User: The target is a homolog of the E. coli HemY protein from Enterobacteriaceae, possibly a single domain of it.

Target sequence: MGDRPLLWSTLGQSLMKHGEWQEATLAFRAALKQRPDAYDYAWLADALDRLHQPEEAATMRRDGLMLTLQNNNPPQ

Starting nanobody, numbered sequentially: QVQLVESGGGLVQVGGSLRLSCVVSGSISDNNFMGWYRQAPGKRREMVADINVFGGPIYAGSVKGRFTISRDNAKKTSYLQMNNVKPEDTGVYYCRLLISDPYWGQGTQVTVSS

The two are predicted to dock like this:
């Protein structure tokens, strides 16, 4: 691990565990600003749903899904 | 090494029910998303349902109220209970485990017949 994004992601996950949805979005966005990551997109989308922002949550889920489909061009 | 094994697919009549299972083998971290995605021929793979380790399920609008995702963390298993199935539910259903890296199962066919 040598990258600051994992620190932000870990903070976001802890905030989610304690129901701090708004602060969690800030942490996950900080991680995602440094690099795209499907795991952080999935967490961010869940936080946005709990904040009643379903359109942005759907966008984050779509972006995250696309990253998971790029690996080795899975057969379809 | 992490592997996902789906089971429970097959032929089901309109209005019927089917239960899919996905068992994860190998060592995995506690914070993960287990989910079900589906793909009809010529279409993009789409989310059906996803759930994190805290039990927060998310559903596609087209299945909400009819499908239920659940997980058994001790068995490293996710389940998709499909009730009141419709012809548009036909497709290959893939389980996905998302940790830092994504893992996909091989897929199981669900065919809804009238």
């Amino acid at each position: 691990m040598g990258d600051r994004p994992l620190l932000w992601s870990t903070l976001g996950q802890s905030l989610m565990k304690h129901g701090e949805w708004q602060e969690a979005t800030l942490a996950f966005r900080a991680a995602l600003k440094q690099r795209p990551d499907a795991y952080d997109y999935a967490w961010l989308a869940d936080a946005l749903d709990r904040l009643h922002q379903p359109e942005e949550a759907a966008t984050m889920r779509r972006d995250g899904l696309m990253l998971t489909l790029q690996n080795n061009n899975p057969p379809q | 090494q992490v592997q996902l094994v789906e089971s429970g697919g097959g032929l089901v009549q309109v209005g019927g029910s089917l239960r899919l299972s996905c068992v994860v083998s190998g060592s995995i971290s506690d914070n993960n998303f287990m989910g079900w995605y589906r793909q009809a021929p010529g279409k993009r793979r789409e989310m059906v349902a996803d759930i994190n380790v805290f039990g927060g399920p998310i559903y596609a609008g087209s299945v909400k109220g009819r499908f239920t995702i659940s997980r058994d963390n001790a068995k490293k298993t996710s389940y998709l209970q499909m009730n009141n199935v419709k012809p548009e539910d036909t497709g290959v259903y893939y389980c996905r485990l998302l940790i830092s890296d994504p893992y996909w199962g091989q897929g199981t066919q669900v065919t809804v017949s009238s």

Advisor: Every structure and binding verdict here comes from computation, not experiment.

User: The first candidate is F33→V/N52→L. In the binder's CDR1, F33 rests against target Y39, A42 and W43; in CDR2, N52 touches W43 and hydrogen-bonds to D46. Does this help, hurt or do neither?

Advisor: It hurts predicted binding badly, and no reliable pose emerges. Valine offers less surface than phenylalanine, and leucine cannot hydrogen-bond to D46, so either could be responsible.

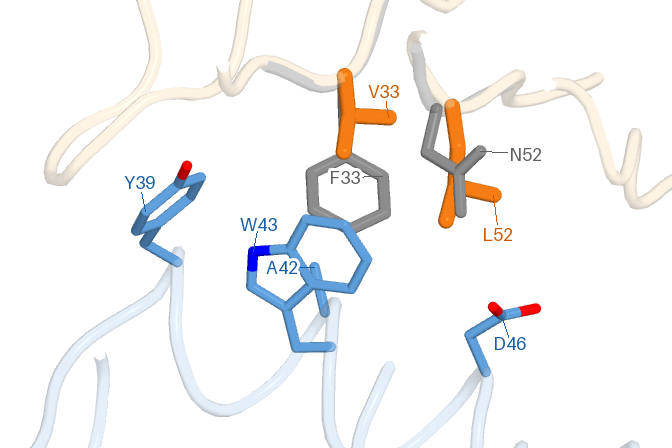
F33→V/N52→L overlaid on the parent's pose near target Y39, A42, W43 and D46, with old side chains gray, new ones orange and target residues blue. Only one of the repeated predictions is pictured each time, with dashes for its possible hydrogen bonds; some don't hold up in repeat predictions, and the text doesn't count them.

User: In CDR2, F54 lies against target K17 and W43, and I58 against R61. Does F54→W/I58→A bring stronger binding than the parent's?

Advisor: No, predicted binding weakens. The tryptophan keeps both contacts and adds target M16, but alanine only grazes D49 and R61. Binder M47 picks up R61, while N31 loses W43. The larger ring may not repay the packing lost with isoleucine.

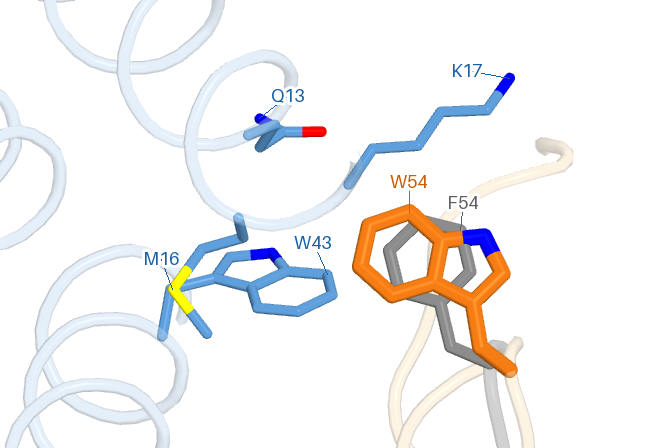
F54→W beside target Q13, M16, K17 and W43.

User: Next is I58→F/I99→W. I58 contacts target R61, and I99, in CDR3, just brushes Y39. Is it an upgrade?

Advisor: No, it's a steep predicted downgrade, without a trustworthy pose. Two bulky rings may crowd the interface, though there are no contacts to confirm it.

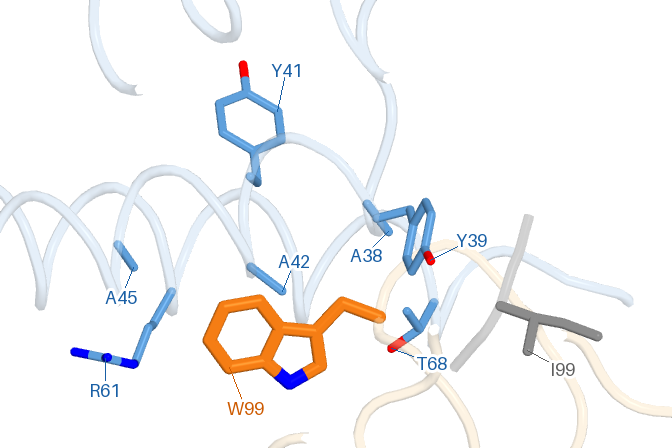
I99→W overlaid on the parent's pose near target A38, Y39, A42 and R61.

User: CDR1's N32 skims target Y39, while F54 meets K17 and W43. What's the verdict on N32→Y/F54→V?

Advisor: Unfavorable: much weaker modelled binding. The tyrosine still only skims Y39, and valine keeps W43 but loses K17. Valine is probably too short to span both target residues.

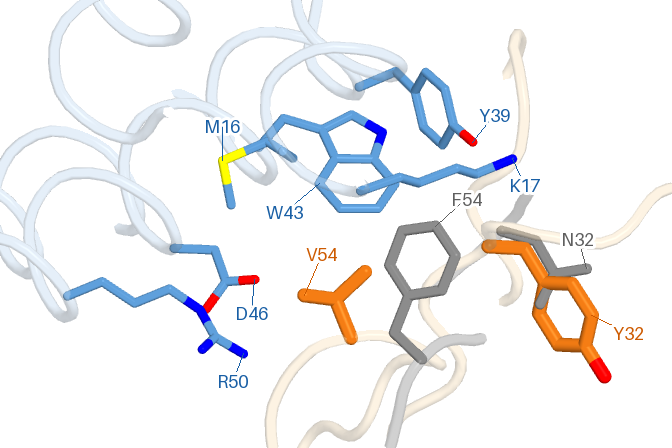
N32→Y/F54→V with target M16, K17, Y39 and W43.

User: CDR2's G56 grazes target R50, and CDR3's P102 sits against T68. True or false: G56→D/P102→A costs some binding.

Advisor: False; it gains predicted binding and becomes the parent. The aspartate forms a salt bridge with R50 and alanine keeps T68, although binder N31 loses W43. The new charge pair is the likeliest reason, but alanine may contribute.

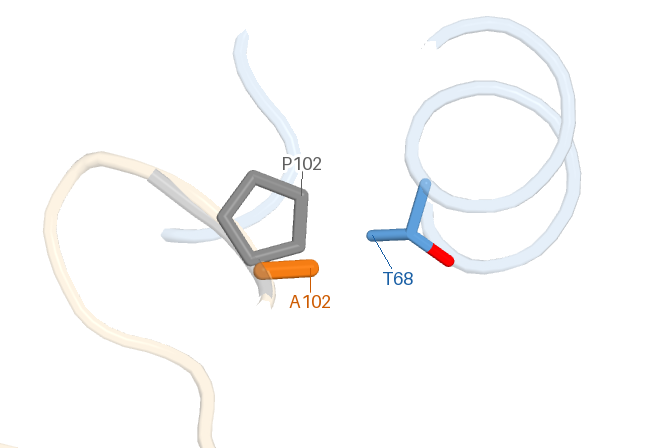
P102→A beside target T68.

User: F54 contacts target K17 and W43, and CDR3's L98 contacts A38 and Y39. Does F54→L/L98→F give the target a stronger partner?

Advisor: No, a far weaker one in the prediction, with no dependable pose. Position 54 may need its flat ring, or phenylalanine may fit poorly at 98.

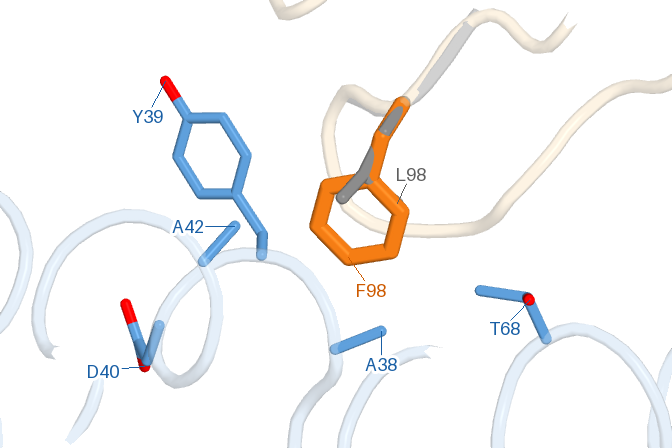
L98→F overlaid on the parent's pose near target A38, Y39 and A42.

User: CDR2's V53 only brushes target W43, as I99 does Y39. How does V53→P/I99→L rate?

Advisor: It helps predicted binding, and both replacements carry forward. Proline now nestles against W43 and leucine against Y39. The pose shifts: binder M47 gains R61, N52 presses closer to D46, and F54 reaches M16, while the N31–Q13 hydrogen bond, D56–R50 salt bridge and I58–R61 contact go. Closer packing on the two target rings plausibly outweighs those losses, and proline may also stiffen the loop.

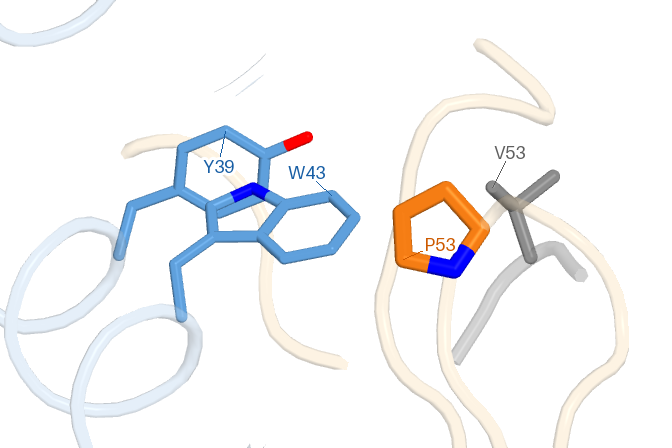
V53→P beside target Y39 and W43.

User: N32 skims target Y39, and L99 lies against it. Does N32→L/L99→K strengthen binding?

Advisor: No; predicted binding roughly matches the parent's, and the parent stays. Leucine remains peripheral, and lysine keeps Y39, probably through its hydrocarbon stem. Binder D56 regains its R50 salt bridge and framework R45 and W104 gain contacts, but N52 and I58 lose some packing.

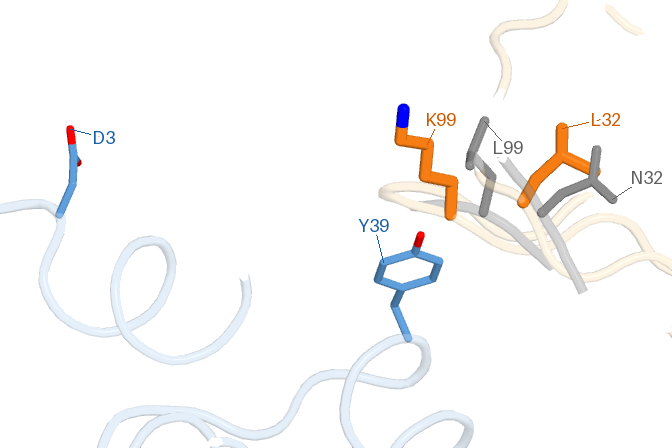
N32→L/L99→K with target D3 and Y39.

User: N52 touches target W43 and hydrogen-bonds to D46, while CDR3's D101 has no consistent partner. Is N52→T/D101→Y an upgrade?

Advisor: No, it's a large predicted downgrade, and the pose is unresolved. Threonine is polar but shorter than asparagine and may miss D46. The tyrosine could also be at fault.

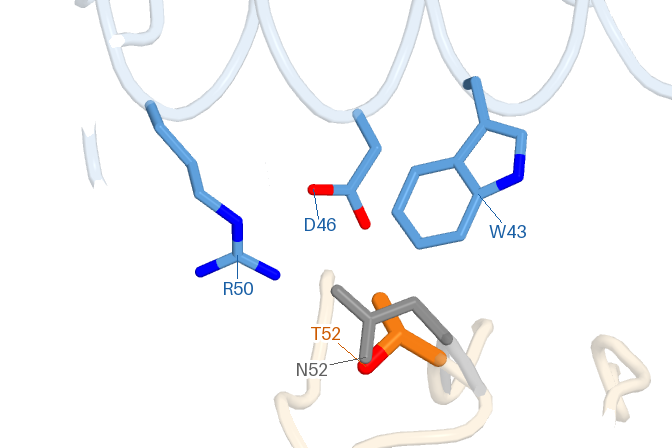
N52→T overlaid on the parent's pose near target W43, D46 and R50.

User: What's the verdict on F33→K/D101→N? F33 covers target Y39, A42 and W43, and D101 makes no lasting contact.

Advisor: Indifferent: no real predicted change, so the parent stands. Lysine keeps all three contacts and adds a salt bridge to D46, while N101 stays uninvolved. Binder N52 loses its hydrogen bond to D46, so the acid may simply be trading partners. The N31–Q13 and D56–R50 links return without a net gain.

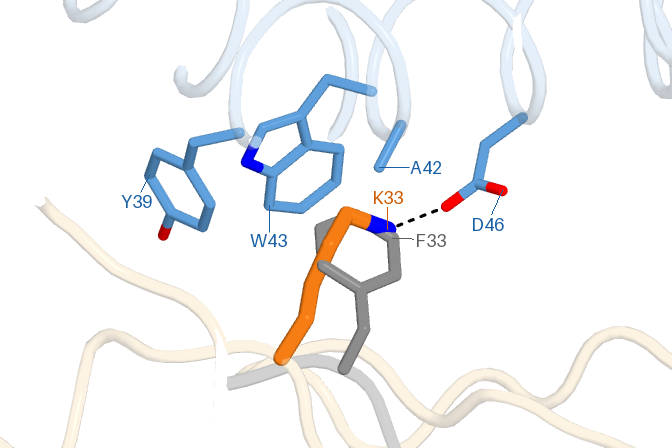
F33→K among target Y39, A42, W43 and D46.

User: F33 rests on target Y39, A42 and W43, and L99 on Y39. True or false: F33→I/L99→R costs binding.

Advisor: True, much of the predicted binding is lost. The binder moves, putting isoleucine against target W8 and L26 and arginine loosely near R4 and L11. A branched residue may fill the original site of F33 poorly, though the arginine could also drive the move.

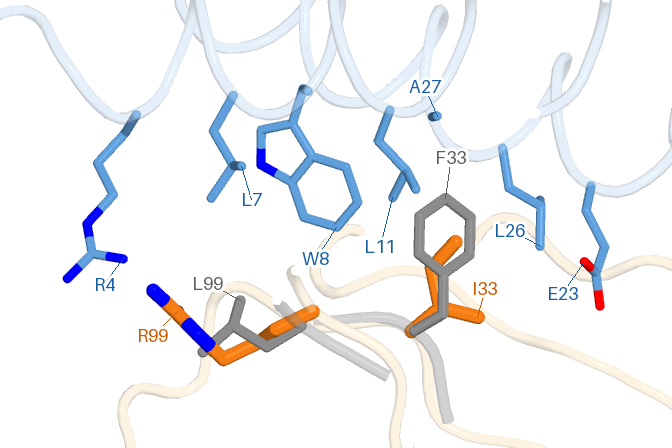
F33→I/L99→R, with the parent overlaid on the new pose, near target R4, W8, L11 and L26.

User: F54 spans target M16, K17 and W43, and L98 touches A38 and Y39. Does F54→Y/L98→W make a stronger partner?

Advisor: No, a weaker one by prediction. Tyrosine keeps those contacts and hydrogen-bonds to the backbone of target Q13. Tryptophan loses Y39 but bonds to the A38 backbone and reaches A42, R61, G64 and L65. These richer contacts don't explain the decline.

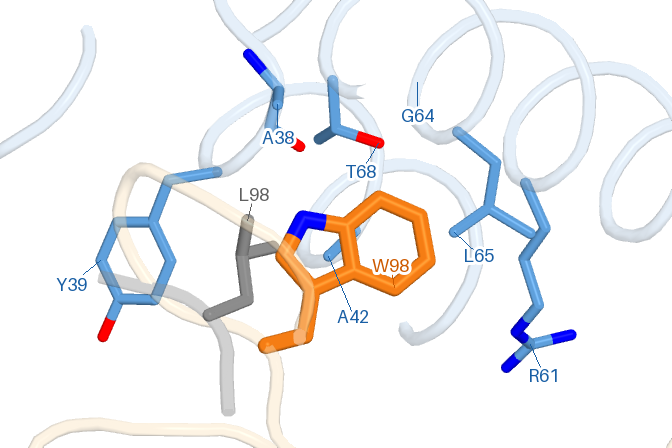
L98→W among target A38, A42, R61, G64 and L65.

User: CDR2's P57 grazes target R50. A102 touches T68, and its backbone hydrogen-bonds to N72. Does P57→M/A102→N help or hurt?

Advisor: It hurts modelled binding severely. The pose changes, leaving methionine faintly touching target L26 and asparagine without a stable partner, and binder N52 loses its packing against W43 and D46. Removing proline may loosen CDR2, or asparagine may suit T68 less than a compact nonpolar residue.

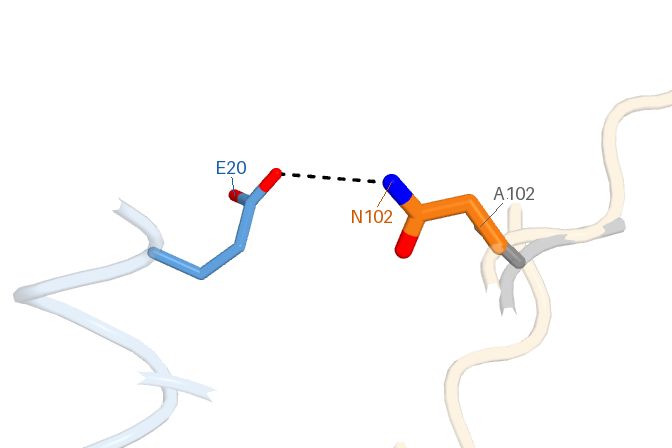
A102→N near target E20, with the parent overlaid on the new pose.

User: N32 skims target Y39, and the backbone of D56 hydrogen-bonds to R50. Does N32→I/D56→R bring stronger binding?

Advisor: No, predicted binding weakens sharply, with no credible pose. Arginine would put a positive charge beside target R50, making repulsion a reasonable suspect, though the isoleucine is not cleared.

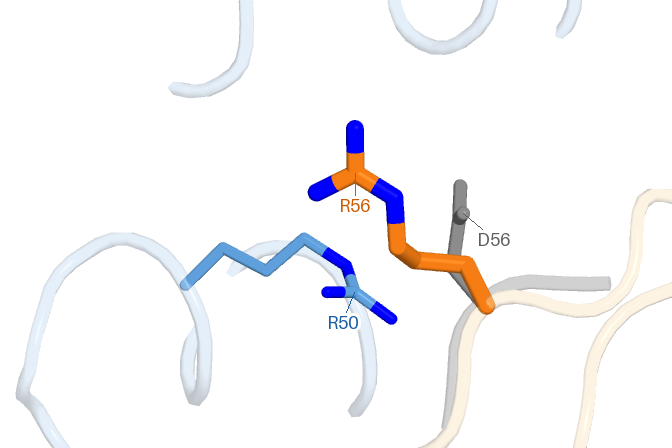
D56→R overlaid on the parent's pose beside target R50.

User: Is N52→L/L99→I an upgrade? N52 contacts target W43 and hydrogen-bonds to D46, and L99 lies against Y39.

Advisor: No, it's a major predicted downgrade, and no pose is settled. The starting design tolerates isoleucine at 99, so suspicion falls on position 52, where leucine would face an acid it cannot bond to. Every candidate replacing N52 so far loses its pose, though always alongside another change.

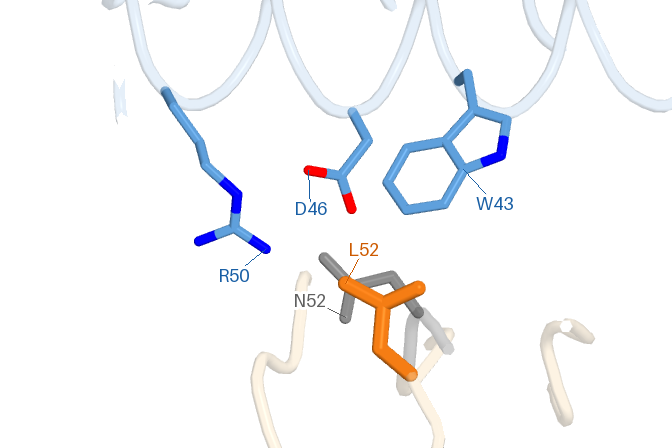
N52→L overlaid on the parent's pose near target W43, D46 and R50.

User: F33 sits against target Y39, A42 and W43, and D101 has no regular contact. What's the verdict on F33→M/D101→H?

Advisor: Unfavorable: weaker computed binding. Methionine keeps all three contacts and histidine reaches target P74, but the pose shifts, costing the packing of binder N52 with D46 and I58 with R50. Methionine may anchor less firmly, lacking both phenylalanine's ring and lysine's salt bridge, or histidine may pull the binder aside.

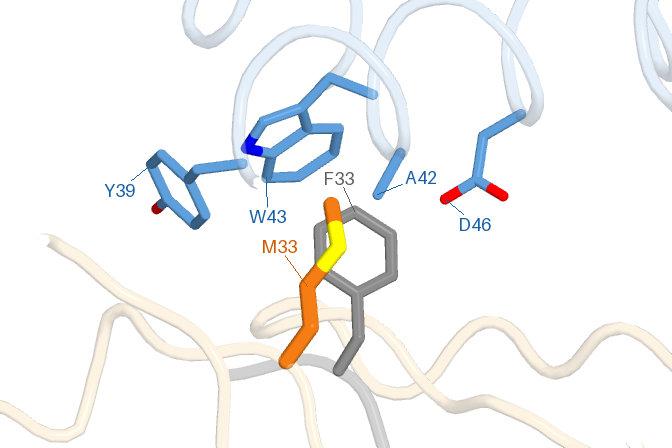
F33→M among target Y39, A42, W43 and D46.

User: CDR1's N31 hydrogen-bonds to target Y39 through both backbone and side chain, and L99 leans on the same tyrosine. True or false: N31→F/L99→T costs binding.

Advisor: False; predicted binding improves, and this becomes the parent. Phenylalanine keeps the backbone bond and adds packing against W43, while threonine only grazes Y39. As the pose adjusts, the D56–R50 salt bridge and the I58–R61 and R45–L69 contacts return, though N52 leaves W43 and I58 leaves D49 and R50. The new aromatic contact is a plausible cause, but the two replacements aren't separated.

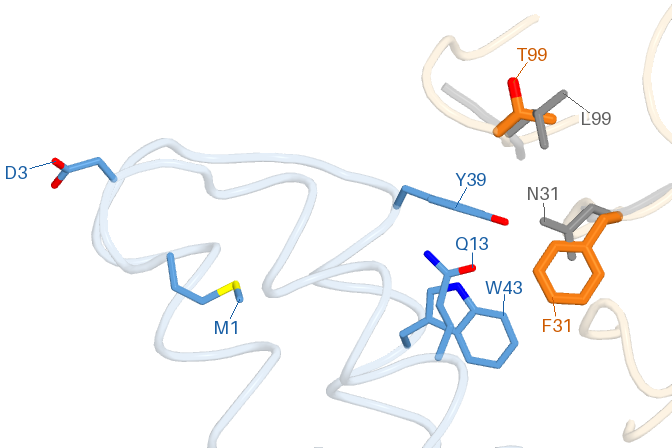
N31→F/L99→T with target Q13, Y39 and W43.

User: Which design is best overall?

Advisor: That last candidate, which carries N31→F/V53→P/G56→D/I99→T/P102→A relative to the start. Its predicted binding is far better than the starting design's, and its interface is modelled with confidence.

Final sequence: QVQLVESGGGLVQVGGSLRLSCVVSGSISDFNFMGWYRQAPGKRREMVADINPFGDPIYAGSVKGRFTISRDNAKKTSYLQMNNVKPEDTGVYYCRLLTSDAYWGQGTQVTVSS

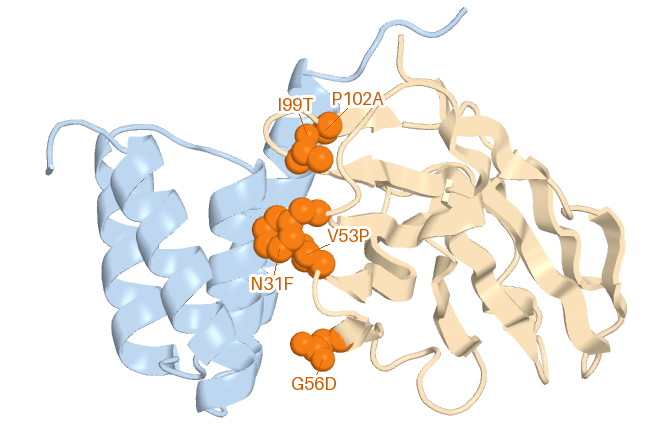
The final complex, with the target pale blue, the binder pale orange and side chains that differ from the start as orange spheres.

User: What does this target want from a binder?

Advisor: The predictions favor rings and nonpolar side chains over the helical patch formed by target A38, Y39, A42 and W43. Binder F31, F33, P53 and L98 cover it, and F54 bridges from W43 to M16 and K17. No candidate replacing F54 does as well as its parent, and at 33 only the lysine candidate, which also pairs with D46, keeps level.

Beside that patch, they favor complementary polar groups: asparagine at binder 52 to hydrogen-bond with target D46, and aspartate at 56 to pair with R50. Binder I58 adds packing against R61. Target L65, T68 and L69 form a second patch, served by framework Y37, R45 and W104, with R96 and a small A102 from CDR3. Position 99 is more permissive, with leucine, lysine and threonine all appearing in candidates that hold or gain.

The predictions disfavor replacing N52, putting a positive charge at 56, using aliphatic residues at 54 or branched ones at 33, and enlarging L98 to an aromatic. Since replacements come in pairs, these preferences remain inferences, and extra contacts alone do not ensure better predicted binding.